Fitting a nanobody to a bacterial ferredoxin domain

A protein surface that mixes charged groups, hydroxyls and exposed backbone with a few greasy side chains poses a problem for a binder: every polar group it covers must give up water and needs something in return. The site here is such a surface, on a 2Fe-2S ferredoxin-type domain-containing protein from Bacteriovoracales. All structures and binding effects described here are computed, and none has been measured.

The target sequence is: MWQIKVKGLASGKVWTFGIQSDQLRTDILSFLRAQGLPIASSCSGKGQCEKCVFNESNLSCREWVKNWVGKEITFTYL

The starting nanobody, 113 residues long, is: EVQLVESGGGVVQPGGSLRLSCVASRIGYRLNAIAWYRQTPGNQRDWLATITTYGMTEYADSVKGRFTVSRDNAKNTVYLQMNSLRPEDTALYYCRDILKGYWGQGTLVTVSS

This is the structural model for those sequences.
Amino acid sequence: MWQIKVKGLASGKVWTFGIQSDQLRTDILSFLRAQGLPIASSCSGKGQCEKCVFNESNLSCREWVKNWVGKEITFTYL
Amino acid sequence: EVQLVESGGGVVQPGGSLRLSCVASRIGYRLNAIAWYRQTPGNQRDWLATITTYGMTEYADSVKGRFTVSRDNAKNTVYLQMNSLRPEDTALYYCRDILKGYWGQGTLVTVSS
């Protein structure tokens, strides 16, 4: 139904995760960590954590899952 | 195995305020993203508000401007501040951990003169 595609540039790996309706209403970082991805948990604000930024400038702890459904997000260090 | 526990419900007059609290039953369980819902008899639970693990908030249109969700991570507690209460806000209020799917048993809010 709802899905998000994740690409890791360091690993070259691609993941696709299904999203349940309640999960639309949380942040990208928490959602992906709950899926088991080893993304840095110390995201505390803009520009502080390069490992939790996706698509060059989006802080995963500040982005809603619902806004990225059906899109590809890319983590440089993943 | 983990239950969320809501508290703070009660009877208030129209225009009044209440603050609900949401905690975990298990010692050591850290609350994640929490959503508040309410339910009236014979109806599905309606989503009201969410606060993410990192403090982002979102509200249903029906409560925006009147309800505020917040968290105190030191106390491992999420709150729902309800202001300008109306009779249609009468319901059983639940919190839910939306990453793990855990629910509470609910706390009753009655808005009546």
């Amino acid at each position: 139904m709802w899905q998000i595609k994740v690409k890791g540039l360091a690993s070259g790996k691609v993941w696709t995760f299904g999203i349940q309706s309640d999960q639309l209403r949380t942040d990208i970082l928490s959602f992906l960590r709950a899926q088991g991805l080893p993304i840095a948990s110390s995201c505390s604000g803009k520009g502080q954590c390069e490992k939790c930024v996706f698509n060059e400038s989006n802080l995963s702890c500040r982005e809603w899952v619902k806004n990225w459904v059906g899109k590809e997000i890319t983590f440089t260090y993943l | 195995e983990v239950q969320l526990v809501e508290s703070g419900g009660g009877v208030v007059q129209p225009g009044g305020s209440l603050r609900l609290s949401c905690v975990a039953s298990r010692i050591g369980y850290r609350l994640n993203a929490i959503a508040w819902y309410r339910q009236t008899p014979g109806n599905q639970r309606d989503w009201l508000a969410t606060i993410t693990t990192y403090g982002m908030t979102e509200y249903a249109d029906s409560v925006k401007g009147r309800f505020t969700v917040s968290r105190d991570n030191a106390k491992n507690t999420v709150y729902l501040q309800m202001n300008s209460l109306r009779p249609e806000d009468t319901a059983l209020y639940y919190c839910r951990d939306i990453l793990k799917g855990y629910w509470g048993q609910g706390t009753l809010v009655t808005v009546s003169s």

Numbering runs sequentially along each chain rather than following an antibody scheme. Mutations are always in the binder, and each candidate is compared with the working design, the best one so far.

The first candidate combines T57H, E58R and I98W. In the binder's CDR2 loop, Thr57 grazes target Trp64, while Glu58 lies against that ring and forms a salt bridge with target Lys66. In CDR3, Ile98 rests on target Asp22, Arg25 and Thr26. What happens to binding?

Result: Predicted binding decreases sharply, and the starting design stays. No reliable pose emerges. Arginine could repel Lys66 and tryptophan could crowd its neighbors, but their effects cannot be separated.

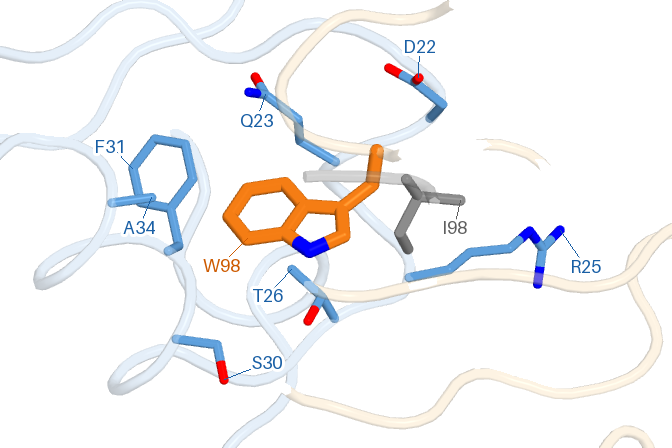
I98W near target Asp22, Arg25 and Thr26, with the old side chain gray, the new one orange and the target's residues blue. Each close-up shows one of several predicted models, with close polar atoms joined by dashes; the discussion ignores those that don't recur across predictions.

Will T57V alone, which replaces a hydroxyl with a methyl at the fringe of target Trp64, let the binder engage more strongly?

Result: No, about as strongly in the prediction, so Thr57 stays. Valine also just brushes Trp64, suggesting that the hydroxyl contributes little.

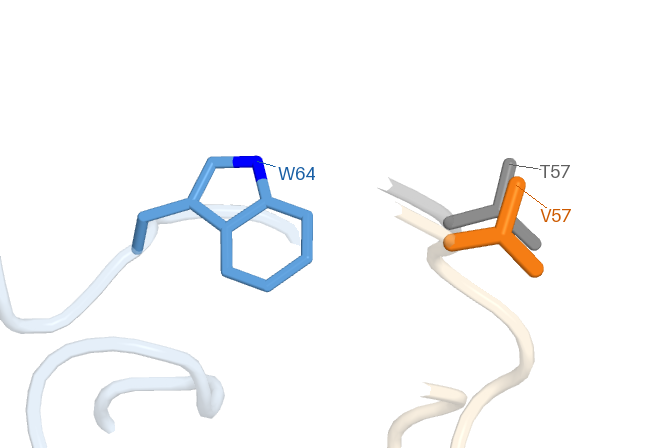
T57V beside target Trp64.

In CDR3, binder Arg96 forms a salt bridge with target Asp22, and binder Leu99 sits against target Thr26 and Ser30. Does R96Y with L99Y help, hurt or make no difference?

Result: It hurts predicted binding and is dropped. The model cannot place this candidate with confidence. Losing the charge pair and having to fit two large rings are both possible causes.

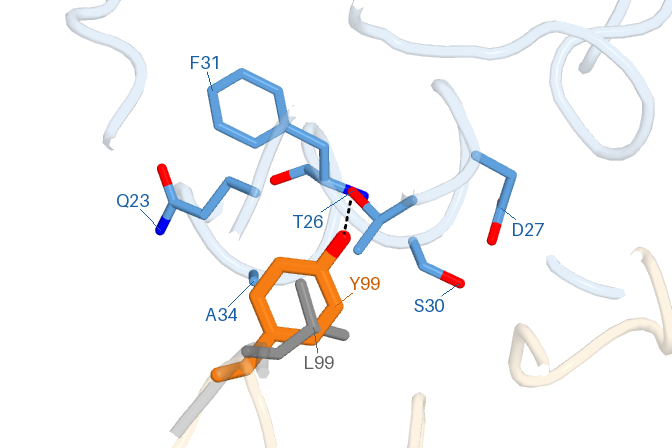
L99Y near target Thr26, Ser30 and Ala34.

Suppose I98L moves the branch point of the side chain lying on target Asp22, Arg25 and Thr26. What happens to binding?

Result: Predicted binding increases, and Leu98 enters the working design. It touches the same target residues, while binder Ala33 gains a contact with target Thr26. Leucine's shape may let the loops settle more comfortably, though the contacts say little about why.

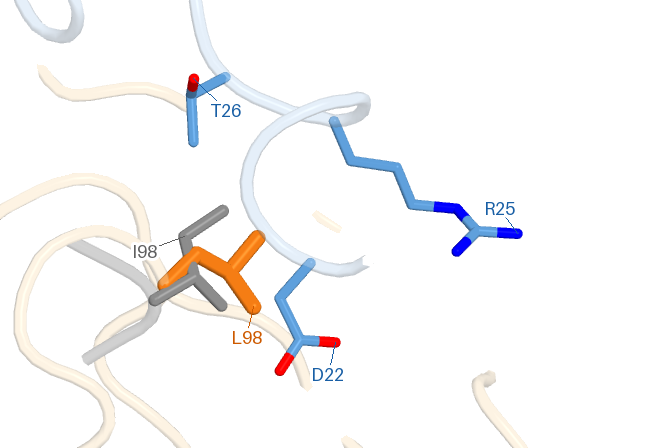
I98L against target Asp22, Arg25 and Thr26.

Binder Tyr54, in CDR2, spans target Asp27, Leu29 and Cys61. Will Y54L make the binder engage more strongly?

Result: No, much less strongly by prediction, and tyrosine stays. Leucine touches target Ser44 and Cys61 but leaves Asp27 and Leu29. Binder Thr52, Met56 and Leu98 also lose contacts with target Thr26, Glu63 and Asp22, respectively. With these neighbors, the swap seems to disturb the fit well beyond its own position.

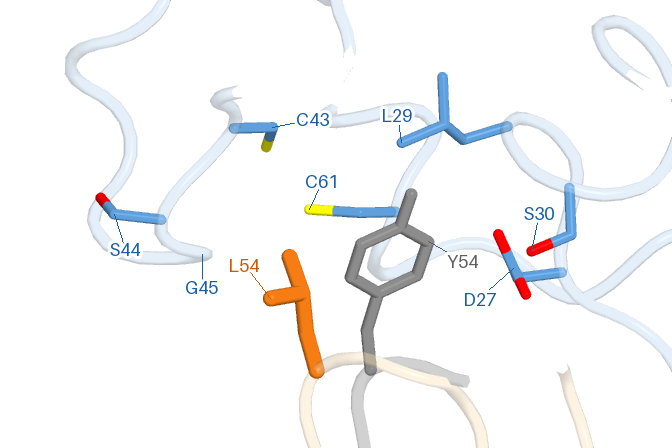
Y54L among target Asp27, Leu29, Ser44 and Cys61.

Binder Ala33, in CDR1, touches target Thr26, and binder Arg96 pairs with target Asp22. Rate A33N with R96H: helpful, harmful or neutral?

Result: Helpful to predicted binding, and both are carried forward. Asn33 keeps the Thr26 contact and adds hydrogen bonds to target Asp27 and Ser30, while His96 holds Asp22 by a hydrogen bond in place of the salt bridge. Binder Thr50 gains target Trp64, and binder Thr52 leaves Thr26. The amide plausibly satisfies polar groups that alanine cannot, but this candidate alone cannot divide the credit.

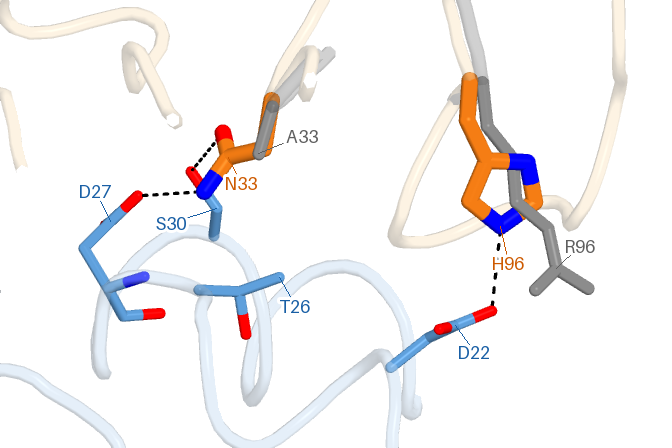
A33N and R96H with target Asp22, Thr26, Asp27 and Ser30.

Now take T52S, Y54V and E58Q. Binder Thr52 touches target Asp27 and Trp64, Tyr54 covers target Asp27, Leu29, Cys43 and Cys61, and Glu58 meets target Trp64 and Lys66. What happens to binding?

Result: Predicted binding decreases, so none is kept. Ser52 retains only Trp64 and Val54 only Cys61, while Gln58 stays on Trp64 and trades the Lys66 salt bridge for a hydrogen bond. Binder Asn33 gains a bond to the Asp27 backbone, but thinner packing around Asp27 and the lost charge pair may outweigh it.

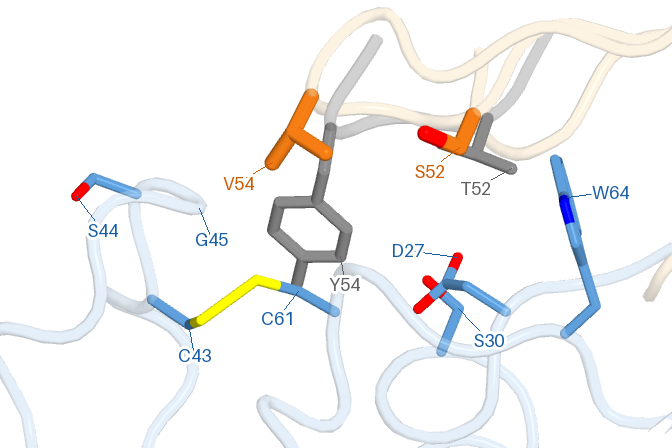
Y54V and T52S near target Asp27, Cys61 and Trp64.

Binder Met56 lies across target Asp27, Arg62, Glu63 and Trp64. Binder Glu58 meets target Trp64 and Lys66, and Leu98 covers target Asp22, Arg25 and Thr26. Will M56W, E58F and L98S together give stronger engagement?

Result: No, far weaker engagement is predicted, and the working design stands. There is no trustworthy pose to inspect. Crowding near Trp64, loss of the salt bridge and reduced CDR3 packing could each contribute.

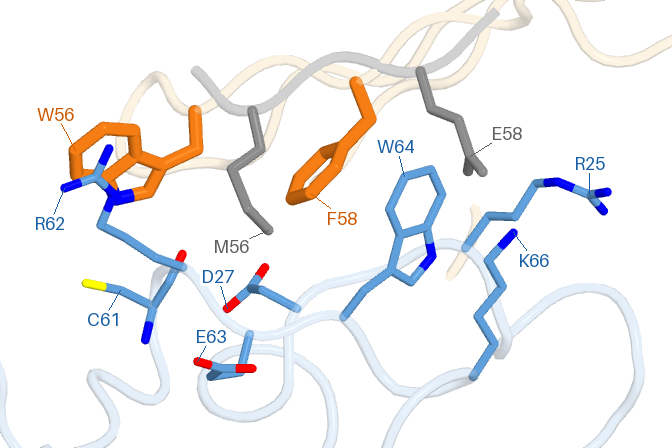
M56W and E58F near target Arg62, Trp64 and Lys66.

E58D, L98I and L99I all preserve chemical class. Binder Glu58 pairs with target Lys66, Leu98 touches target Asp22, Arg25 and Thr26, and Leu99 touches target Thr26, Ser30 and Ala34. Does the set help, hurt or do neither?

Result: It hurts in the prediction and is set aside. Asp58 keeps the salt bridge, but Ile98 loses Asp22 and Ile99 retains only Ser30. Branching close to the backbone may limit reach here, which agrees with the earlier gain from I98L.

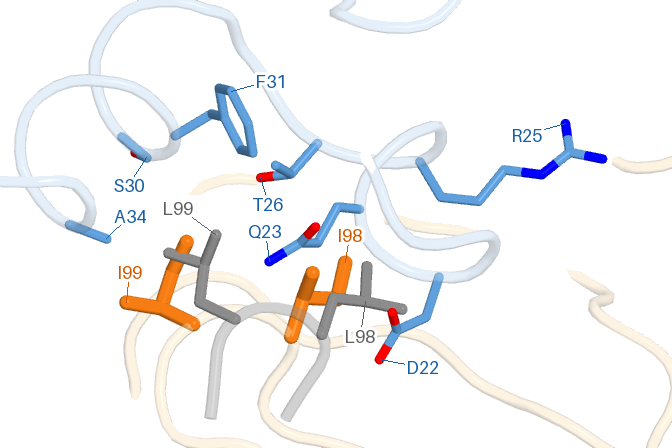
L98I and L99I with target Asp22, Thr26, Ser30 and Ala34.

Consider T50N, T52N and Y54V, all in CDR2. Binder Thr50 touches target Trp64, Thr52 touches target Asp27 and Trp64, and Tyr54 covers target Asp27, Leu29, Cys43 and Cys61. What happens to binding?

Result: Predicted binding increases, and all three join the working design. Asn50 lies against target Arg25 and hydrogen-bonds to its backbone. Asn52 keeps the old packing and bonds to Asp27 and the backbone of Cys61. In CDR1, binder Asn32 gains a bond to target Ser30, and Asn33 one to the Asp27 backbone. Val54 touches only Cys61, just as in the earlier losing candidate, so the new polar network probably makes up for the missing ring, although no mutation is isolated.

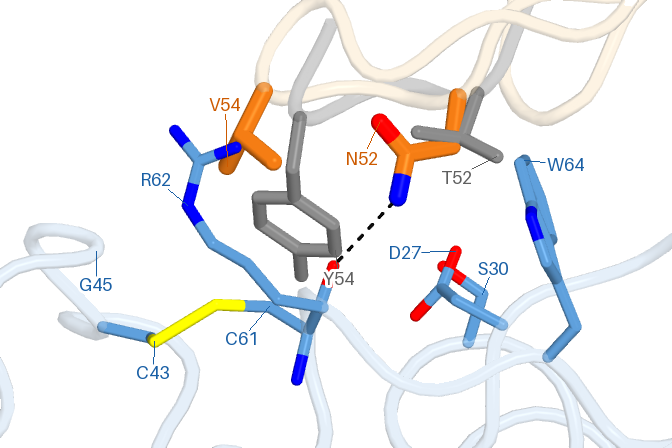
Y54V and T52N with target Asp27, Cys61, Arg62 and Trp64.

Will V54I, which adds one carbon to the side chain resting on target Cys61, let the binder engage more strongly?

Result: No, modelled binding is about as strong, and valine stays. Isoleucine likewise touches only Cys61, so the extra carbon appears to add little.

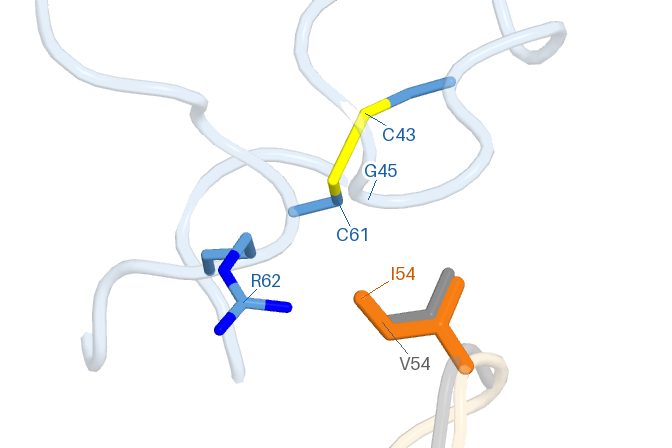
V54I near target Cys43, Gly45 and Cys61.

Binder Asn33 touches target Thr26 and bonds to target Asp27 and Ser30, while binder Asn50 bonds to the backbone of target Arg25. Rate N33R with N50Y: helpful, harmful or neutral?

Result: Very harmful to predicted binding, and both are discarded. No dependable complex is found. These much larger side chains probably cannot reproduce the close hydrogen bonds of the amides.

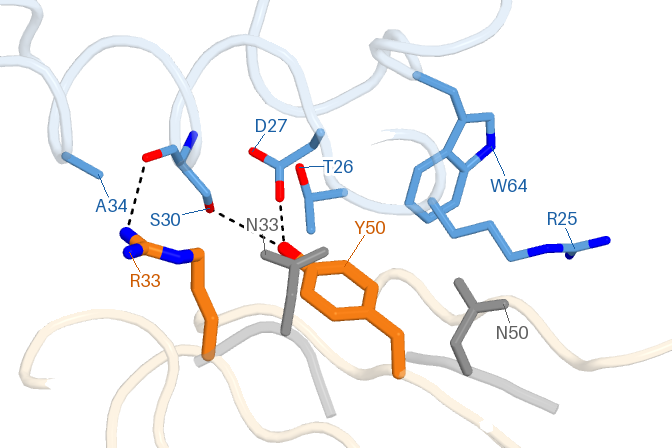
N33R and N50Y near target Arg25, Asp27 and Ser30.

Suppose N33A alone returns that CDR1 position, with its contacts to target Thr26, Asp27 and Ser30, to alanine. What happens to binding?

Result: Predicted binding decreases, so Asn33 remains. Alanine still touches Thr26 but makes none of the hydrogen bonds. Binder Asn50 also loses its bond to target Arg25, and Leu99 slips off target Ala34. This single mutation shows that Asn33 matters in the model, perhaps partly by positioning the other loops.

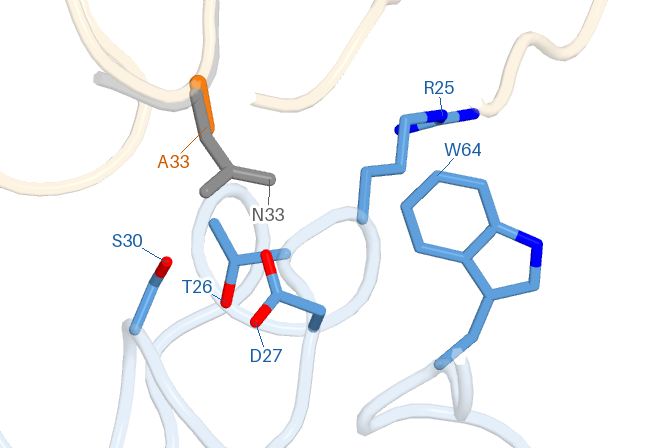
N33A beside target Thr26, Asp27 and Ser30.

Binder Asn50 holds the backbone of target Arg25, and binder Leu99 covers target Thr26, Ser30 and Ala34. Will N50L with L99A strengthen engagement?

Result: No, it is predicted to weaken greatly, and neither is kept. The pose is too uncertain to read, but leucine's side chain cannot hydrogen-bond and alanine offers little surface, so either could be responsible.

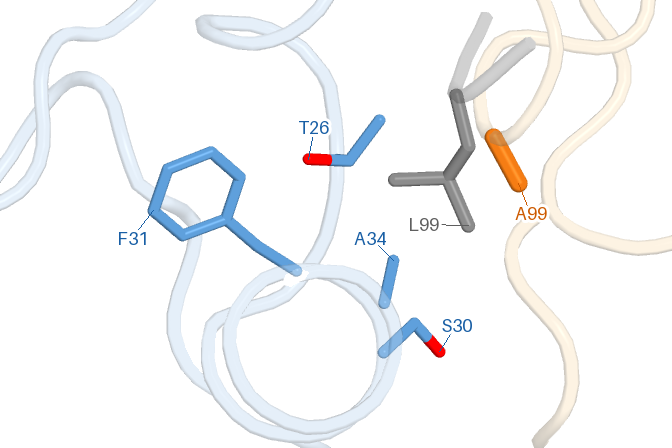
L99A, laid onto the earlier design's pose, near target Thr26, Ser30 and Ala34.

Binder Asn52 bonds to target Asp27 and Cys61 and leans on target Trp64, while binder Thr53 only skims target Ser30. Does N52L with T53I help, hurt or change nothing?

Result: It hurts predicted binding badly and is dropped. Leu52 touches target Thr26, Asp27 and Trp64 without hydrogen bonds, and Ile53 remains marginal. Binder Asn32 loses its bond to Ser30, and Asn33 its bond to the Asp27 backbone. Covering the Asp27 carboxylate with hydrocarbon while removing a polar partner is a likely cost.

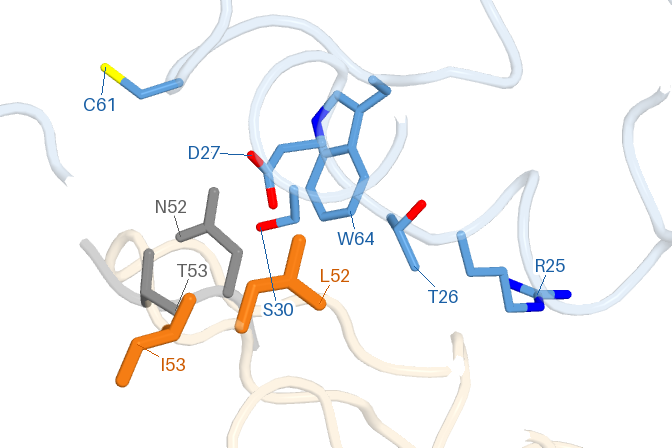
N52L and T53I with target Asp27, Ser30, Cys61 and Trp64.

Binder Leu98 lies on target Asp22, Arg25 and Thr26, and Leu99 on target Thr26, Ser30 and Ala34. What happens to binding with L98Y and L99Y?

Result: Predicted binding decreases steeply, and the leucines stay. Tyr98 loses Arg25, while Tyr99 leaves Thr26 and reaches target Arg33. Long, flat rings may follow this surface poorly, though these modest contact changes do not fully explain the size of the drop.

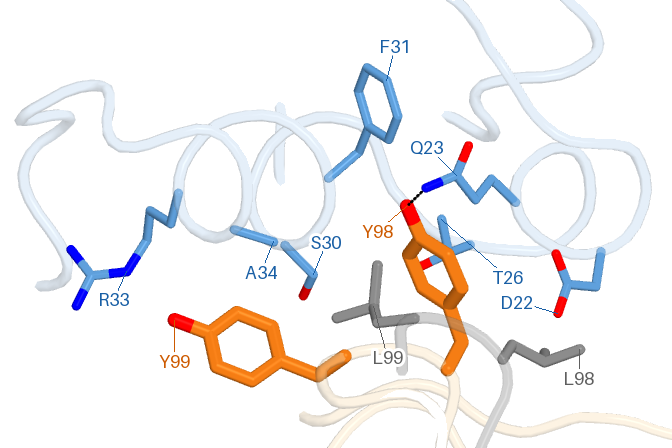
L98Y and L99Y near target Asp22, Thr26, Arg33 and Ala34.

Binder Val54 touches target Cys61, and binder Leu98 touches target Asp22, Arg25 and Thr26. Will V54I with L98Q let the binder engage more strongly?

Result: No, about as strongly by prediction, and the working design is unchanged. Ile54 adds target Ser44. Gln98 keeps Thr26 and bonds to the Arg25 backbone, which may offset its lost packing. Since V54I alone is neutral, glutamine seems to be tolerated.

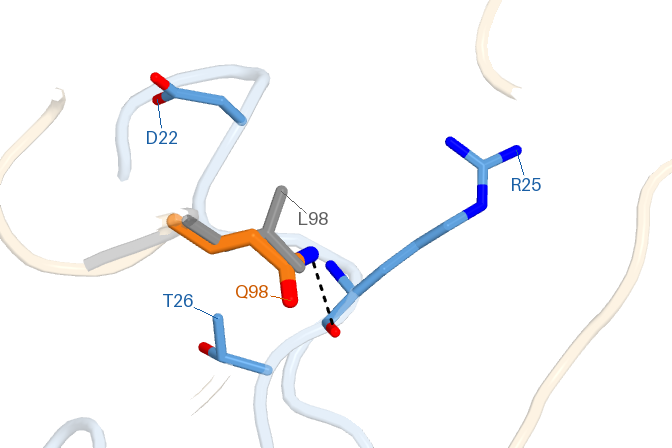
L98Q against target Asp22, Arg25 and Thr26.

The best design overall carries A33N, T50N, T52N, Y54V, R96H and I98L. It is predicted to bind far better than the start, with a confidently modelled interface.

Its sequence is: EVQLVESGGGVVQPGGSLRLSCVASRIGYRLNNIAWYRQTPGNQRDWLANINTVGMTEYADSVKGRFTVSRDNAKNTVYLQMNSLRPEDTALYYCHDLLKGYWGQGTLVTVSS

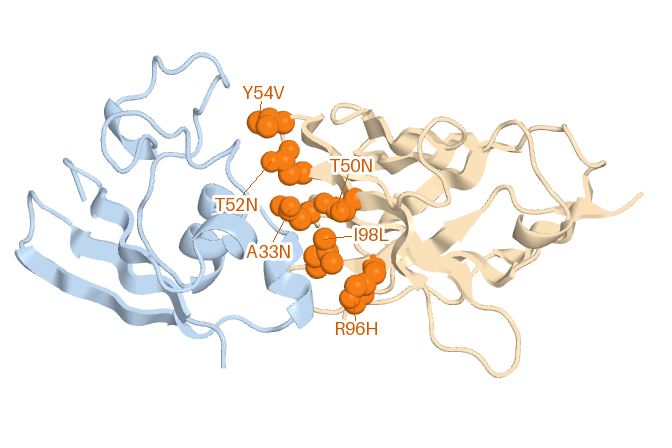
The whole final complex, with the target pale blue, the binder pale orange and the side chains that differ from the start as orange spheres.

The predictions favor compact polar side chains at the center of this interface. Asparagines at binder positions 33, 50 and 52, supported by Asn32, hydrogen-bond to target Asp27 and Ser30 and to the backbone of target Arg25, Asp27 and Cys61. The evidence is most direct for Asn33. Beside this network, the predictions favor leucines at binder positions 98 and 99 around target Thr26, with glutamine apparently acceptable at 98.

At the edges, the best design keeps binder Met56 and Glu58 on target Trp64, with the acid facing target Lys66, and gives target Asp22 a hydrogen-bond partner in binder His96. Valine or isoleucine serves at binder position 54 once the asparagines are present, although leucine fares badly without them. The changes to avoid, mostly judged from combined mutations, are hydrocarbon or bulky replacements for the central asparagines, aromatic rings at binder positions 98 and 99, very small side chains at those same positions, and loss of the negative charge at 58.